Our target was ribosomal-protein-alanine N-acetyltransferase from Pseudomonadota, and we began with a minibinder of 64 residues. Every structure here was computed, and every verdict on binding was a prediction from a modeled interface, never a measurement.

The target sequence: MRSADEAFPVFSLSDCTLRCIRGDDIEQVYAGLSHPQVIAHYGVSYASLAATGAQMQWYEQLLSARMGIWWAVAGADDVLIGACGFNDWNHEHHSVEMGYWLLPEYWQRGLLQRGLPRIMRYAFEALNVHRIHVDIEPENIASCRLVEKLGFTHEGTLRDVECKNGRYLSLHQYSLLASDHAARALLAG

The starting binder: MKYVIPEWYLRKQIRRARRDGRNASIALELYRLLGHDPDEFLDENGEFKSEEAFEELARRILAR

Structure prediction before any mutation:
Amino acid sequence: MRSADEAFPVFSLSDCTLRCIRGDDIEQVYAGLSHPQVIAHYGVSYASLAATGAQMQWYEQLLSARMGIWWAVAGADDVLIGACGFNDWNHEHHSVEMGYWLLPEYWQRGLLQRGLPRIMRYAFEALNVHRIHVDIEPENIASCRLVEKLGFTHEGTLRDVECKNGRYLSLHQYSLLASDHAARALLAG
Amino acid sequence: MKYVIPEWYLRKQIRRARRDGRNASIALELYRLLGHDPDEFLDENGEFKSEEAFEELARRILAR
Repeated sequence: MRSADEAFPVFSLSDCTLRCIRGDDIEQVYAGLSHPQVIAHYGVSYASLAATGAQMQWYEQLLSARMGIWWAVAGADDVLIGACGFNDWNHEHHSVEMGYWLLPEYWQRGLLQRGLPRIMRYAFEALNVHRIHVDIEPENIASCRLVEKLGFTHEGTLRDVECKNGRYLSLHQYSLLASDHAARALLAG
Repeated sequence: MKYVIPEWYLRKQIRRARRDGRNASIALELYRLLGHDPDEFLDENGEFKSEEAFEELARRILAR
């Protein structure tokens, strides 16, 4: 997290902006976290706009409690089209979990491939993070390819580690260390 | 400060702690943010006093 005197870190990209999530983003957050294609392999979903308030509180409280930081992926006219960020910030071990989602009409445009490096650099440099980790269902091929392309190491697969709605699911475990070549290359540029 | 932690997040942290050999660092911090003292479940080395202590923390955090 940043000190009380620092503004939220905004990153401008050619086709989107990574900015603070605002209360009036709730309608777009609900659209994403109620969309069948988004929630198929994402661990959180909401059945109503009102219930989505819990997600908005989570984004805010992670930041204020120094347990994480999430950005809106904002497209044209500053409209939220997805989110990405870090949670489960462990200050003793210098690690964070990375997460992300986009509305499906914005998939396969490289937005996260260009956006995630910016927040990853922030985690390594500003938050003094050593390890970024992410758990991905093996069936989410696009997400697996994304993190592999970003230089994450596939550490292993937890077989049938969760039971959700009567179905067992496995999780690929990926990580990137500040000392890894891909991270050093990111920080050099 | 008073925090309102979503129930799904509390459940995630307990599930993860059970998966990871009761490495409950995030769950302990959430319990602290809810206004409680997690140290009552820990020994001088910061480890859970027992399996029963971990399960008691899990029960209390989810009762919130």

The binder's opening loop lay along a target helix, with V4 hydrogen-bonding through its backbone to target Q61 and P6 resting on A54 and W58. From helix 1, W8 and Y9 both packed against target W58. Y9 and Q13 hydrogen-bonded to target D88, while K12, R15, R16 and R19 formed salt bridges across the acidic residues D88, E97, D135 and E162. Helix 2 leaned mainly on target M67.

A script chose the substitutions, and each round was compared with the parent sequence, meaning the best design up to that point.

## Round 1: Y9S, Q13N, L33M

The effect of Y9S, Q13N and L33M on predicted binding, judged against the parent sequence, was a reduction. The variant had no reliable pose, so we could reason only from the old contacts. Y9 had packed on target W58, L62 and D88, and L33 on A65 and M67. Serine lacks the ring and asparagine is shorter than glutamine, so both hydrogen bonds to D88 may have fallen out of reach.

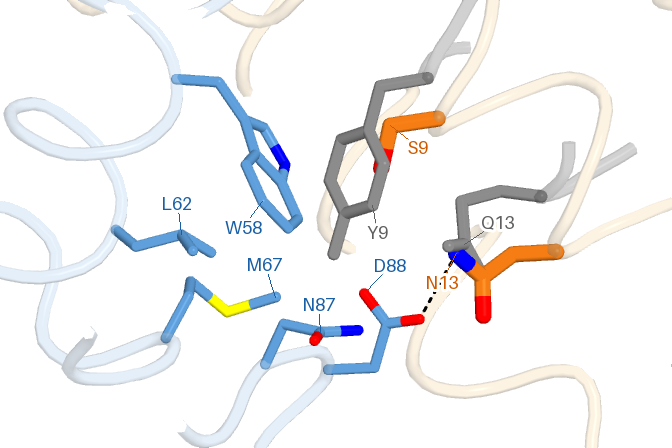
Y9S and Q13N near target W58, L62 and D88, with old side chains gray, new ones orange and target residues blue. Only one of the repeated predictions is pictured each time, with dashes for its possible hydrogen bonds; only those that persist from model to model count as bonds in the text.

## Round 2: P6L, R15K, E29I

Next came P6L, R15K and E29I, and the predicted outcome was a large loss of affinity. The model could not place this binder with confidence. P6 had sat on target A54 and W58, R15 had paired with E162, and E29 had touched M67. Removing proline may have loosened the loop, but the three effects could not be separated.

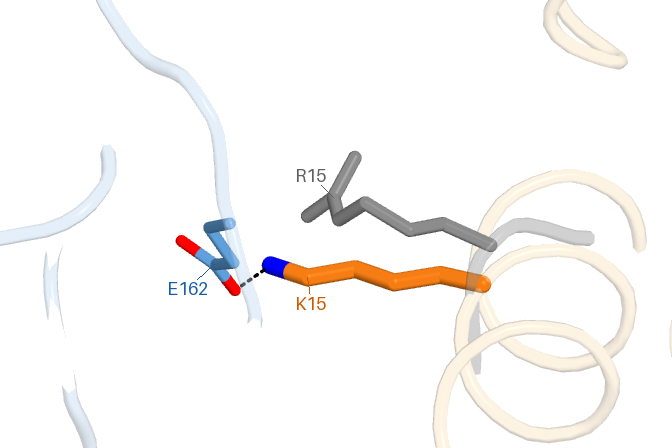
R15K beside target E162.

## Round 3: G21R, I26R, E29R

Given G21R, I26R and E29R, the binder was expected to bind far worse. No trustworthy pose emerged. In helix 2, G21 had made no steady contact, while I26 had packed on target D88 and E29 on M67. Three new arginines may have crowded too much bulk and positive charge onto one helix.

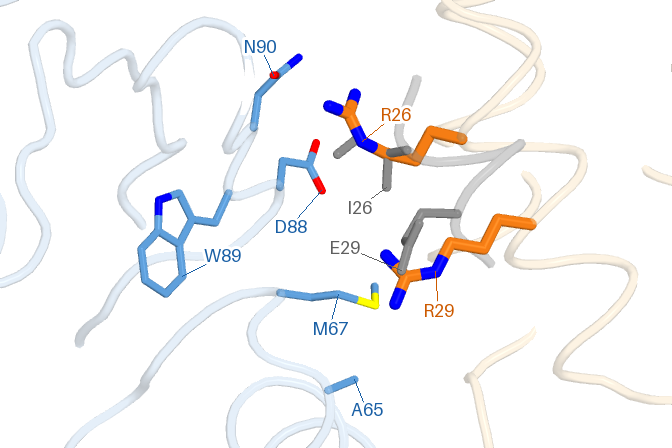
I26R and E29R near target M67, D88 and W89.

## Round 4: Q13K

As a result of Q13K, predicted affinity fell sharply. This single substitution replaced a hydrogen bond donor to target D88 and left the pose uncertain. You might have expected lysine to welcome an aspartate, but binder K12 and R16 already paired with it. Perhaps another positive charge between them was too much.

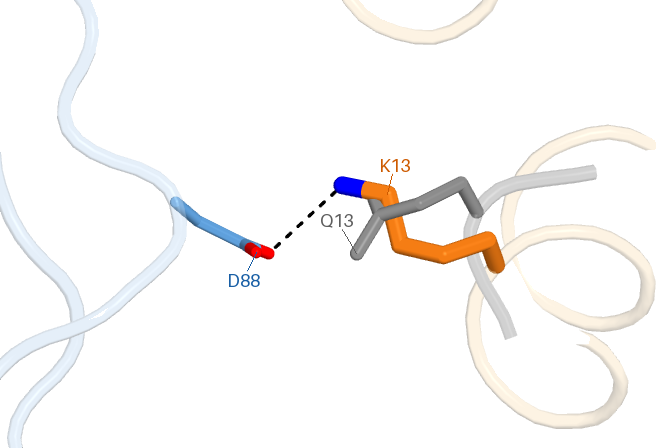
Q13K beside target D88.

## Round 5: V4A, I5L, P6R

With V4A, I5L and P6R, modeled binding worsened greatly. All three lay in the opening loop, and no dependable pose remained. V4 had bonded through its backbone to target Q61, which I5 only grazed. Trading the compact P6 on A54 and W58 for a long, charged arginine was a plausible cause, though it was not tested alone.

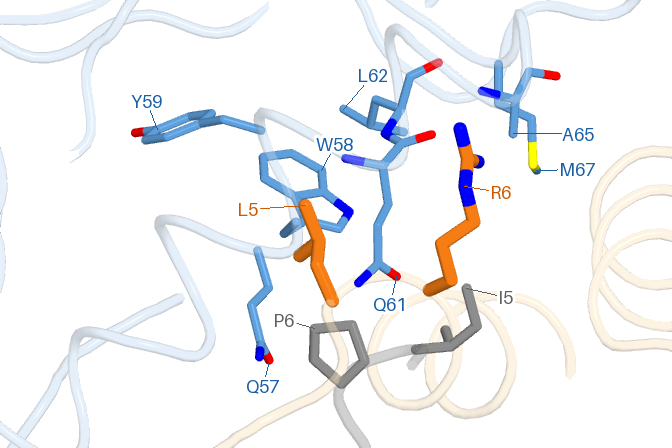
P6R and I5L, laid onto the earlier pose, near target W58, Q61 and L62.

## Round 6: R16K, G21R, Y31F

Here is what R16K, G21R and Y31F did: they raised predicted affinity. In helix 1, R16 had bridged target D88, E97 and D135, whereas K16 reached only D88. Positions 21 and 31 made no steady contact before or after. Binder R19 also lost its bridge to D135, and L33 its packing on M67, so the contacts did not explain the gain. This variant became the parent sequence.

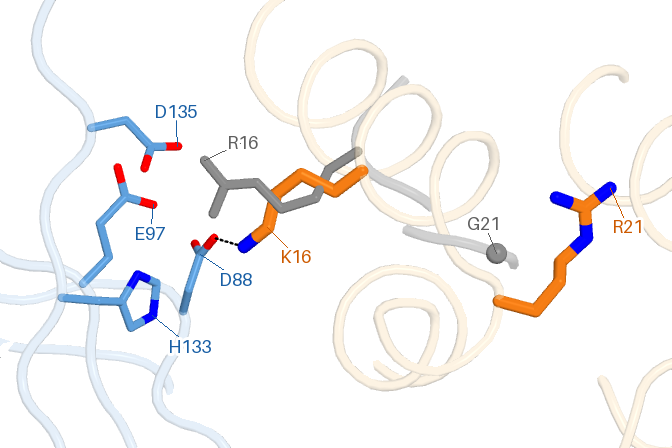
R16K and G21R, with target D88, E97 and D135.

## Round 7: A27L

The effect of A27L on computed binding was an improvement. Neither residue at this helix 2 position steadily touched the target. The larger leucine may have filled out the binder's own core and steadied its interface helices, although that was only an inference. We carried L27 forward.

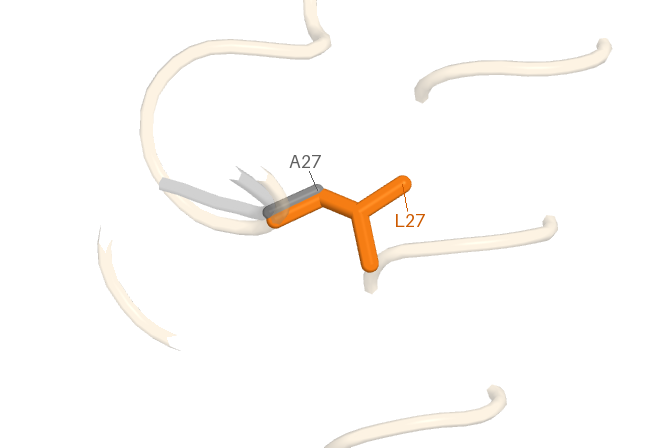
A27L, with no target residue close enough to be drawn.

## Round 8: M1P, V4L, E29I

For M1P, V4L and E29I, the predicted outcome was a loss of affinity. P1 gave up methionine's faint contacts with the target helix. L4 still packed on target Q57, as V4 had in the parent, but lost the backbone hydrogen bond to Q61. I29 kept the contact with M67. Elsewhere, binder Y3 left A65 and R19 left V161, suggesting a less snug fit overall.

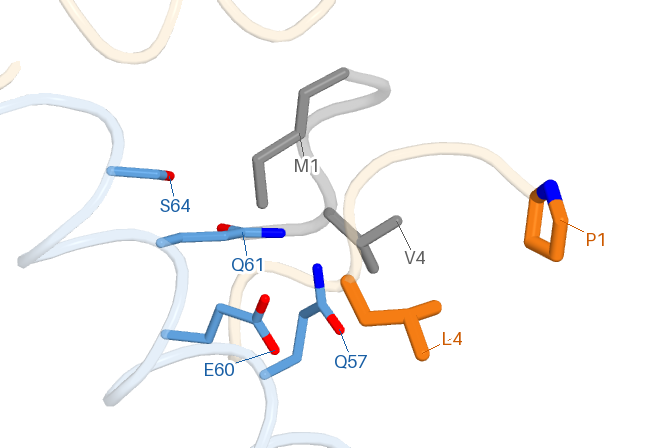
V4L and M1P near target Q57, E60, Q61 and S64.

## Round 9: V4Q, Y9A, E29R

Given V4Q, Y9A and E29R, the binder was expected to bind worse. Q4 preserved valine's contacts. R29 kept the packing on target M67 and added hydrogen bonds to H91 and the A65 backbone, while binder K16 gained a bridge to E97. But A9 only brushed W58 and no longer held D88, so the missing tyrosine probably outweighed those additions.

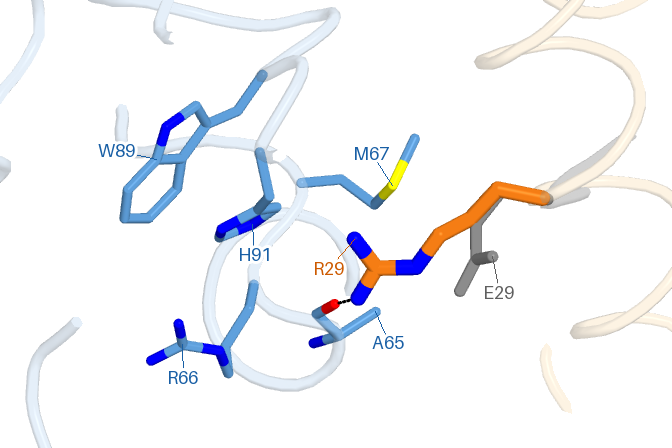
E29R among target A65, R66, M67 and H91.

## Round 10: K16R, I26E, I61L

As a result of K16R, I26E and I61L, predicted affinity dropped steeply. R16 recovered its bridges to target E97 and D135, and position 61, in helix 3, stayed off the interface. E26 packed on M67 and D88 as isoleucine had, but brought a negative charge close to D88. That repulsion was a likely culprit. Binder K12 also lost its bridge to D88, and Y3 its contact with A65.

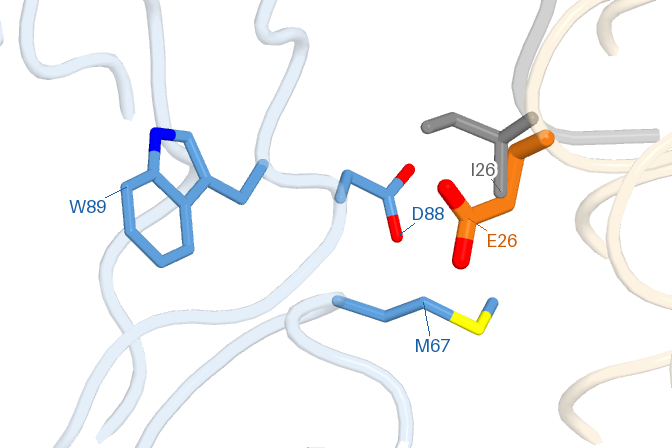
I26E near target M67, D88 and W89.

## Round 11: K2H

With K2H, modeled binding held about steady. Lysine and histidine alike made only glancing contact with target Q61, so this loop position seemed to matter little. The parent sequence kept K2.

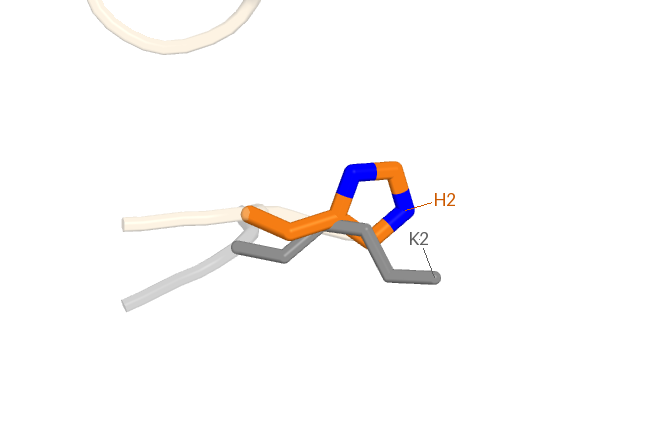
K2H, with no target residue near enough to be shown.

## Round 12: Y9L, R19F, L33Y

Here is what Y9L, R19F and L33Y did: they greatly lowered predicted affinity. The model found no convincing placement. Leucine could not supply Y9's hydrogen bond to target D88 or its flat ring against W58. The new aromatics at 19 and 33 may also have fitted poorly where the parent touched V161 and A65.

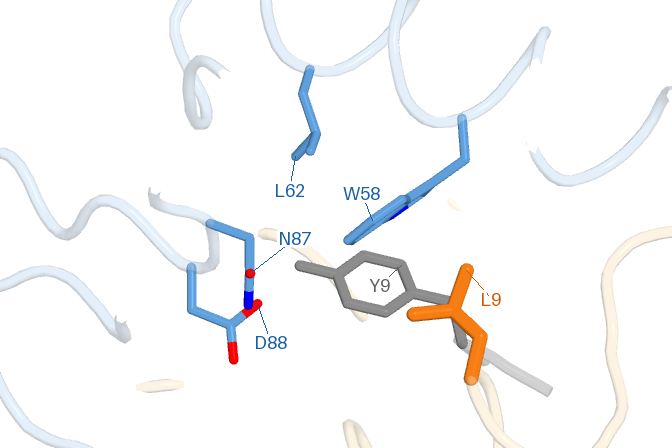
Y9L near target W58, L62 and D88.

## Round 13: Y9H, R15L, L33Q

The effect of Y9H, R15L and L33Q on predicted binding was a reduction. H9 packed on and hydrogen-bonded to both target W58 and D88, and Q33 traded packing on A65 for a bond to its backbone. L15, however, lost arginine's salt bridge and packing with E162. Binder I26 gained N90, but K16 lost its bridge to D88 and L30 left M67. Those losses may have mattered as much as the smaller ring.

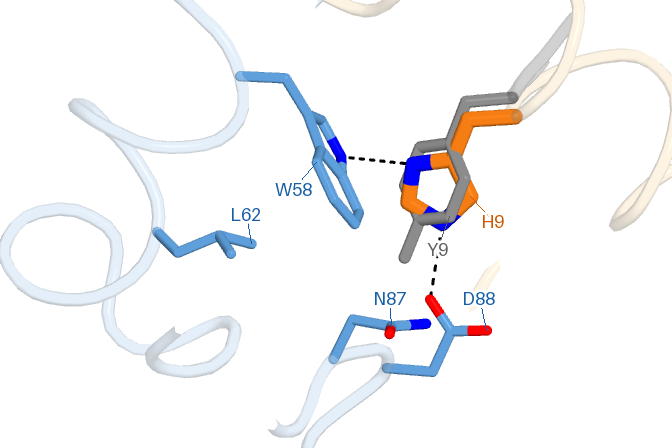
Y9H among target W58, L62, N87 and D88.

## Round 14: Q13L, N23Y, E29R

We then came to Q13L, N23Y and E29R, and the predicted outcome was a gain of affinity. L13 gave up the hydrogen bond to target D88, while Y23 packed on D88 where asparagine had made no steady contact. R29 moved from M67 to pack on H91 and bond to the A65 backbone, despite the nearby positive charge of target R66.

Elsewhere, binder Y9 added a bond to the D88 backbone and K16 bridged E97, though K12 lost both its salt bridges. Broader packing and the backbone bonds may have paid for those losses. R29 had also appeared in two losing variants, so I would credit only the combination, which became the parent sequence.

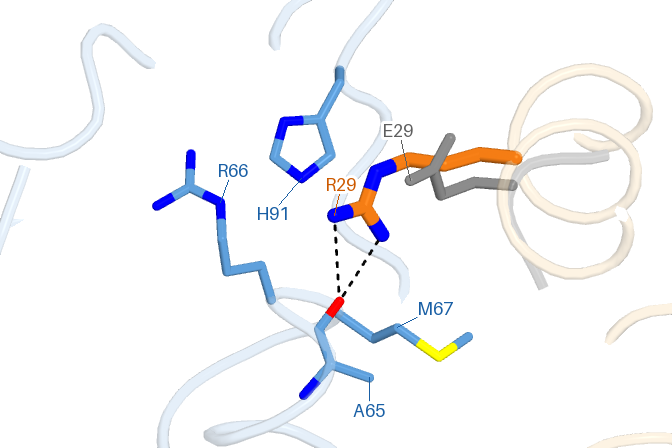
E29R, with the old binder laid onto the new pose, near target A65, R66 and H91.

## Round 15: K16E, R21P, L28I

Given K16E, R21P and L28I, the binder was expected to bind better. E16 abandoned lysine's bridges to target D88 and E97 and sat near the like-charged D135, while positions 21 and 28 stayed clear of the target. However, binder K12 regained both its bridges. Perhaps the two lysines had competed for the same partners, or the helix 2 changes helped the fold. All three substitutions were carried forward.

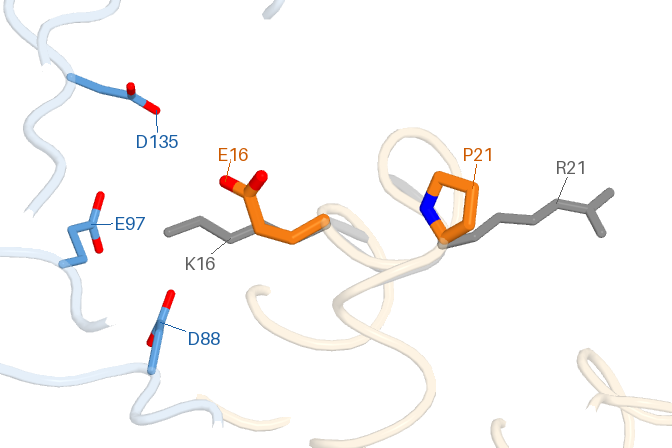
K16E and R21P, with target D88, E97 and D135.

## Round 16: L13H, R22A, Y23D

As a result of L13H, R22A and Y23D, predicted affinity decreased. H13 kept leucine's packing on target D88 and added a hydrogen bond. But A22 lost arginine's backbone bond to N90 and packing on H93, and D23 lost the packing and hydrogen bond that Y23 made with D88 in this parent. Binder R15 gained a bridge to E162, but E16 came close to the like-charged D88. Stripping two large side chains from helix 2 probably cost more than was gained.

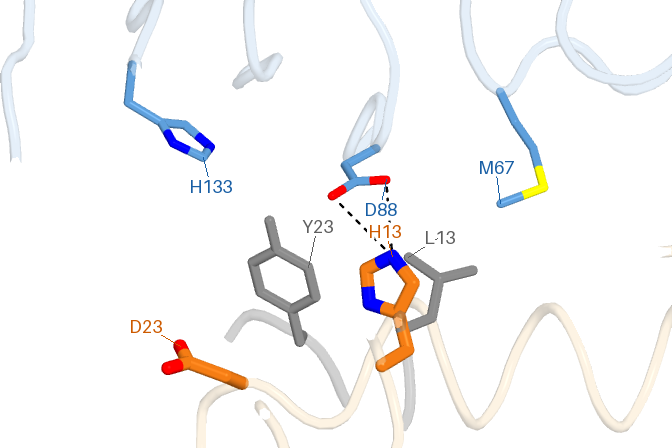
L13H and Y23D near target M67, D88 and H133.

## Round 17: R15E

With R15E, modeled binding worsened dramatically. R15 only skimmed target E162 in the parent, yet reversing its charge left no credible pose. Glutamate may have repelled E162, so even a light contact could sit where charge mattered. The parent sequence stayed as it was.

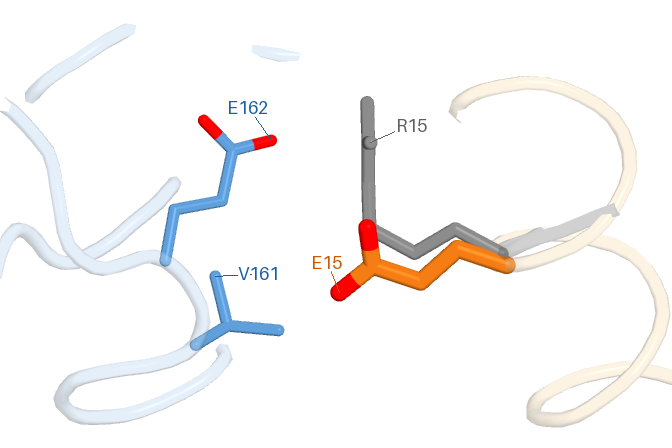
R15E, laid onto the earlier pose, near target V161 and E162.

## What the predictions favored

The best design overall came from round 15. It had a confidently modeled interface and was predicted to bind far better than the start, from which it differed by Q13L, R16E, G21P, N23Y, A27L, L28I, E29R and Y31F.

Its sequence: MKYVIPEWYLRKLIREARRDPRYASILIRLFRLLGHDPDEFLDENGEFKSEEAFEELARRILAR

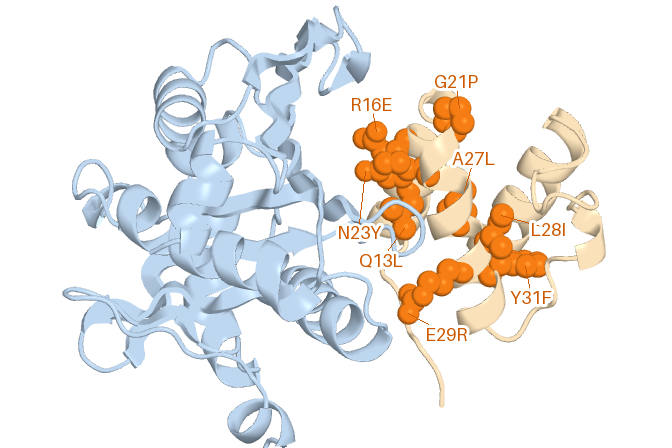
The whole final complex, with the target pale blue, the binder pale orange and side chains that differ from the start as orange spheres.

So what did this target want? The predictions favored a compact loop, with binder V4 bonded to target Q61 and P6 on W58, followed by the aromatics W8 and Y9 against that same tryptophan. Every variant that replaced P6 or Y9 fared worse, though always alongside other changes.

Around target D88, they favored hydrogen bonds from binder Y9 and Y23, packing from L13 and I26, and one well-placed lysine, K12, that also reached E97. Binder R22 and S25 held target N90, R29 reached the A65 backbone and H91, and L30 covered M67. Away from the interface, leucine beat alanine at position 27.

The clearest things to avoid were lysine at binder position 13 and glutamate at 15, where arginine was preferred, and probably a charged residue at 26. Extra salt bridges were no guarantee of better predicted binding, since the best design made none from position 16.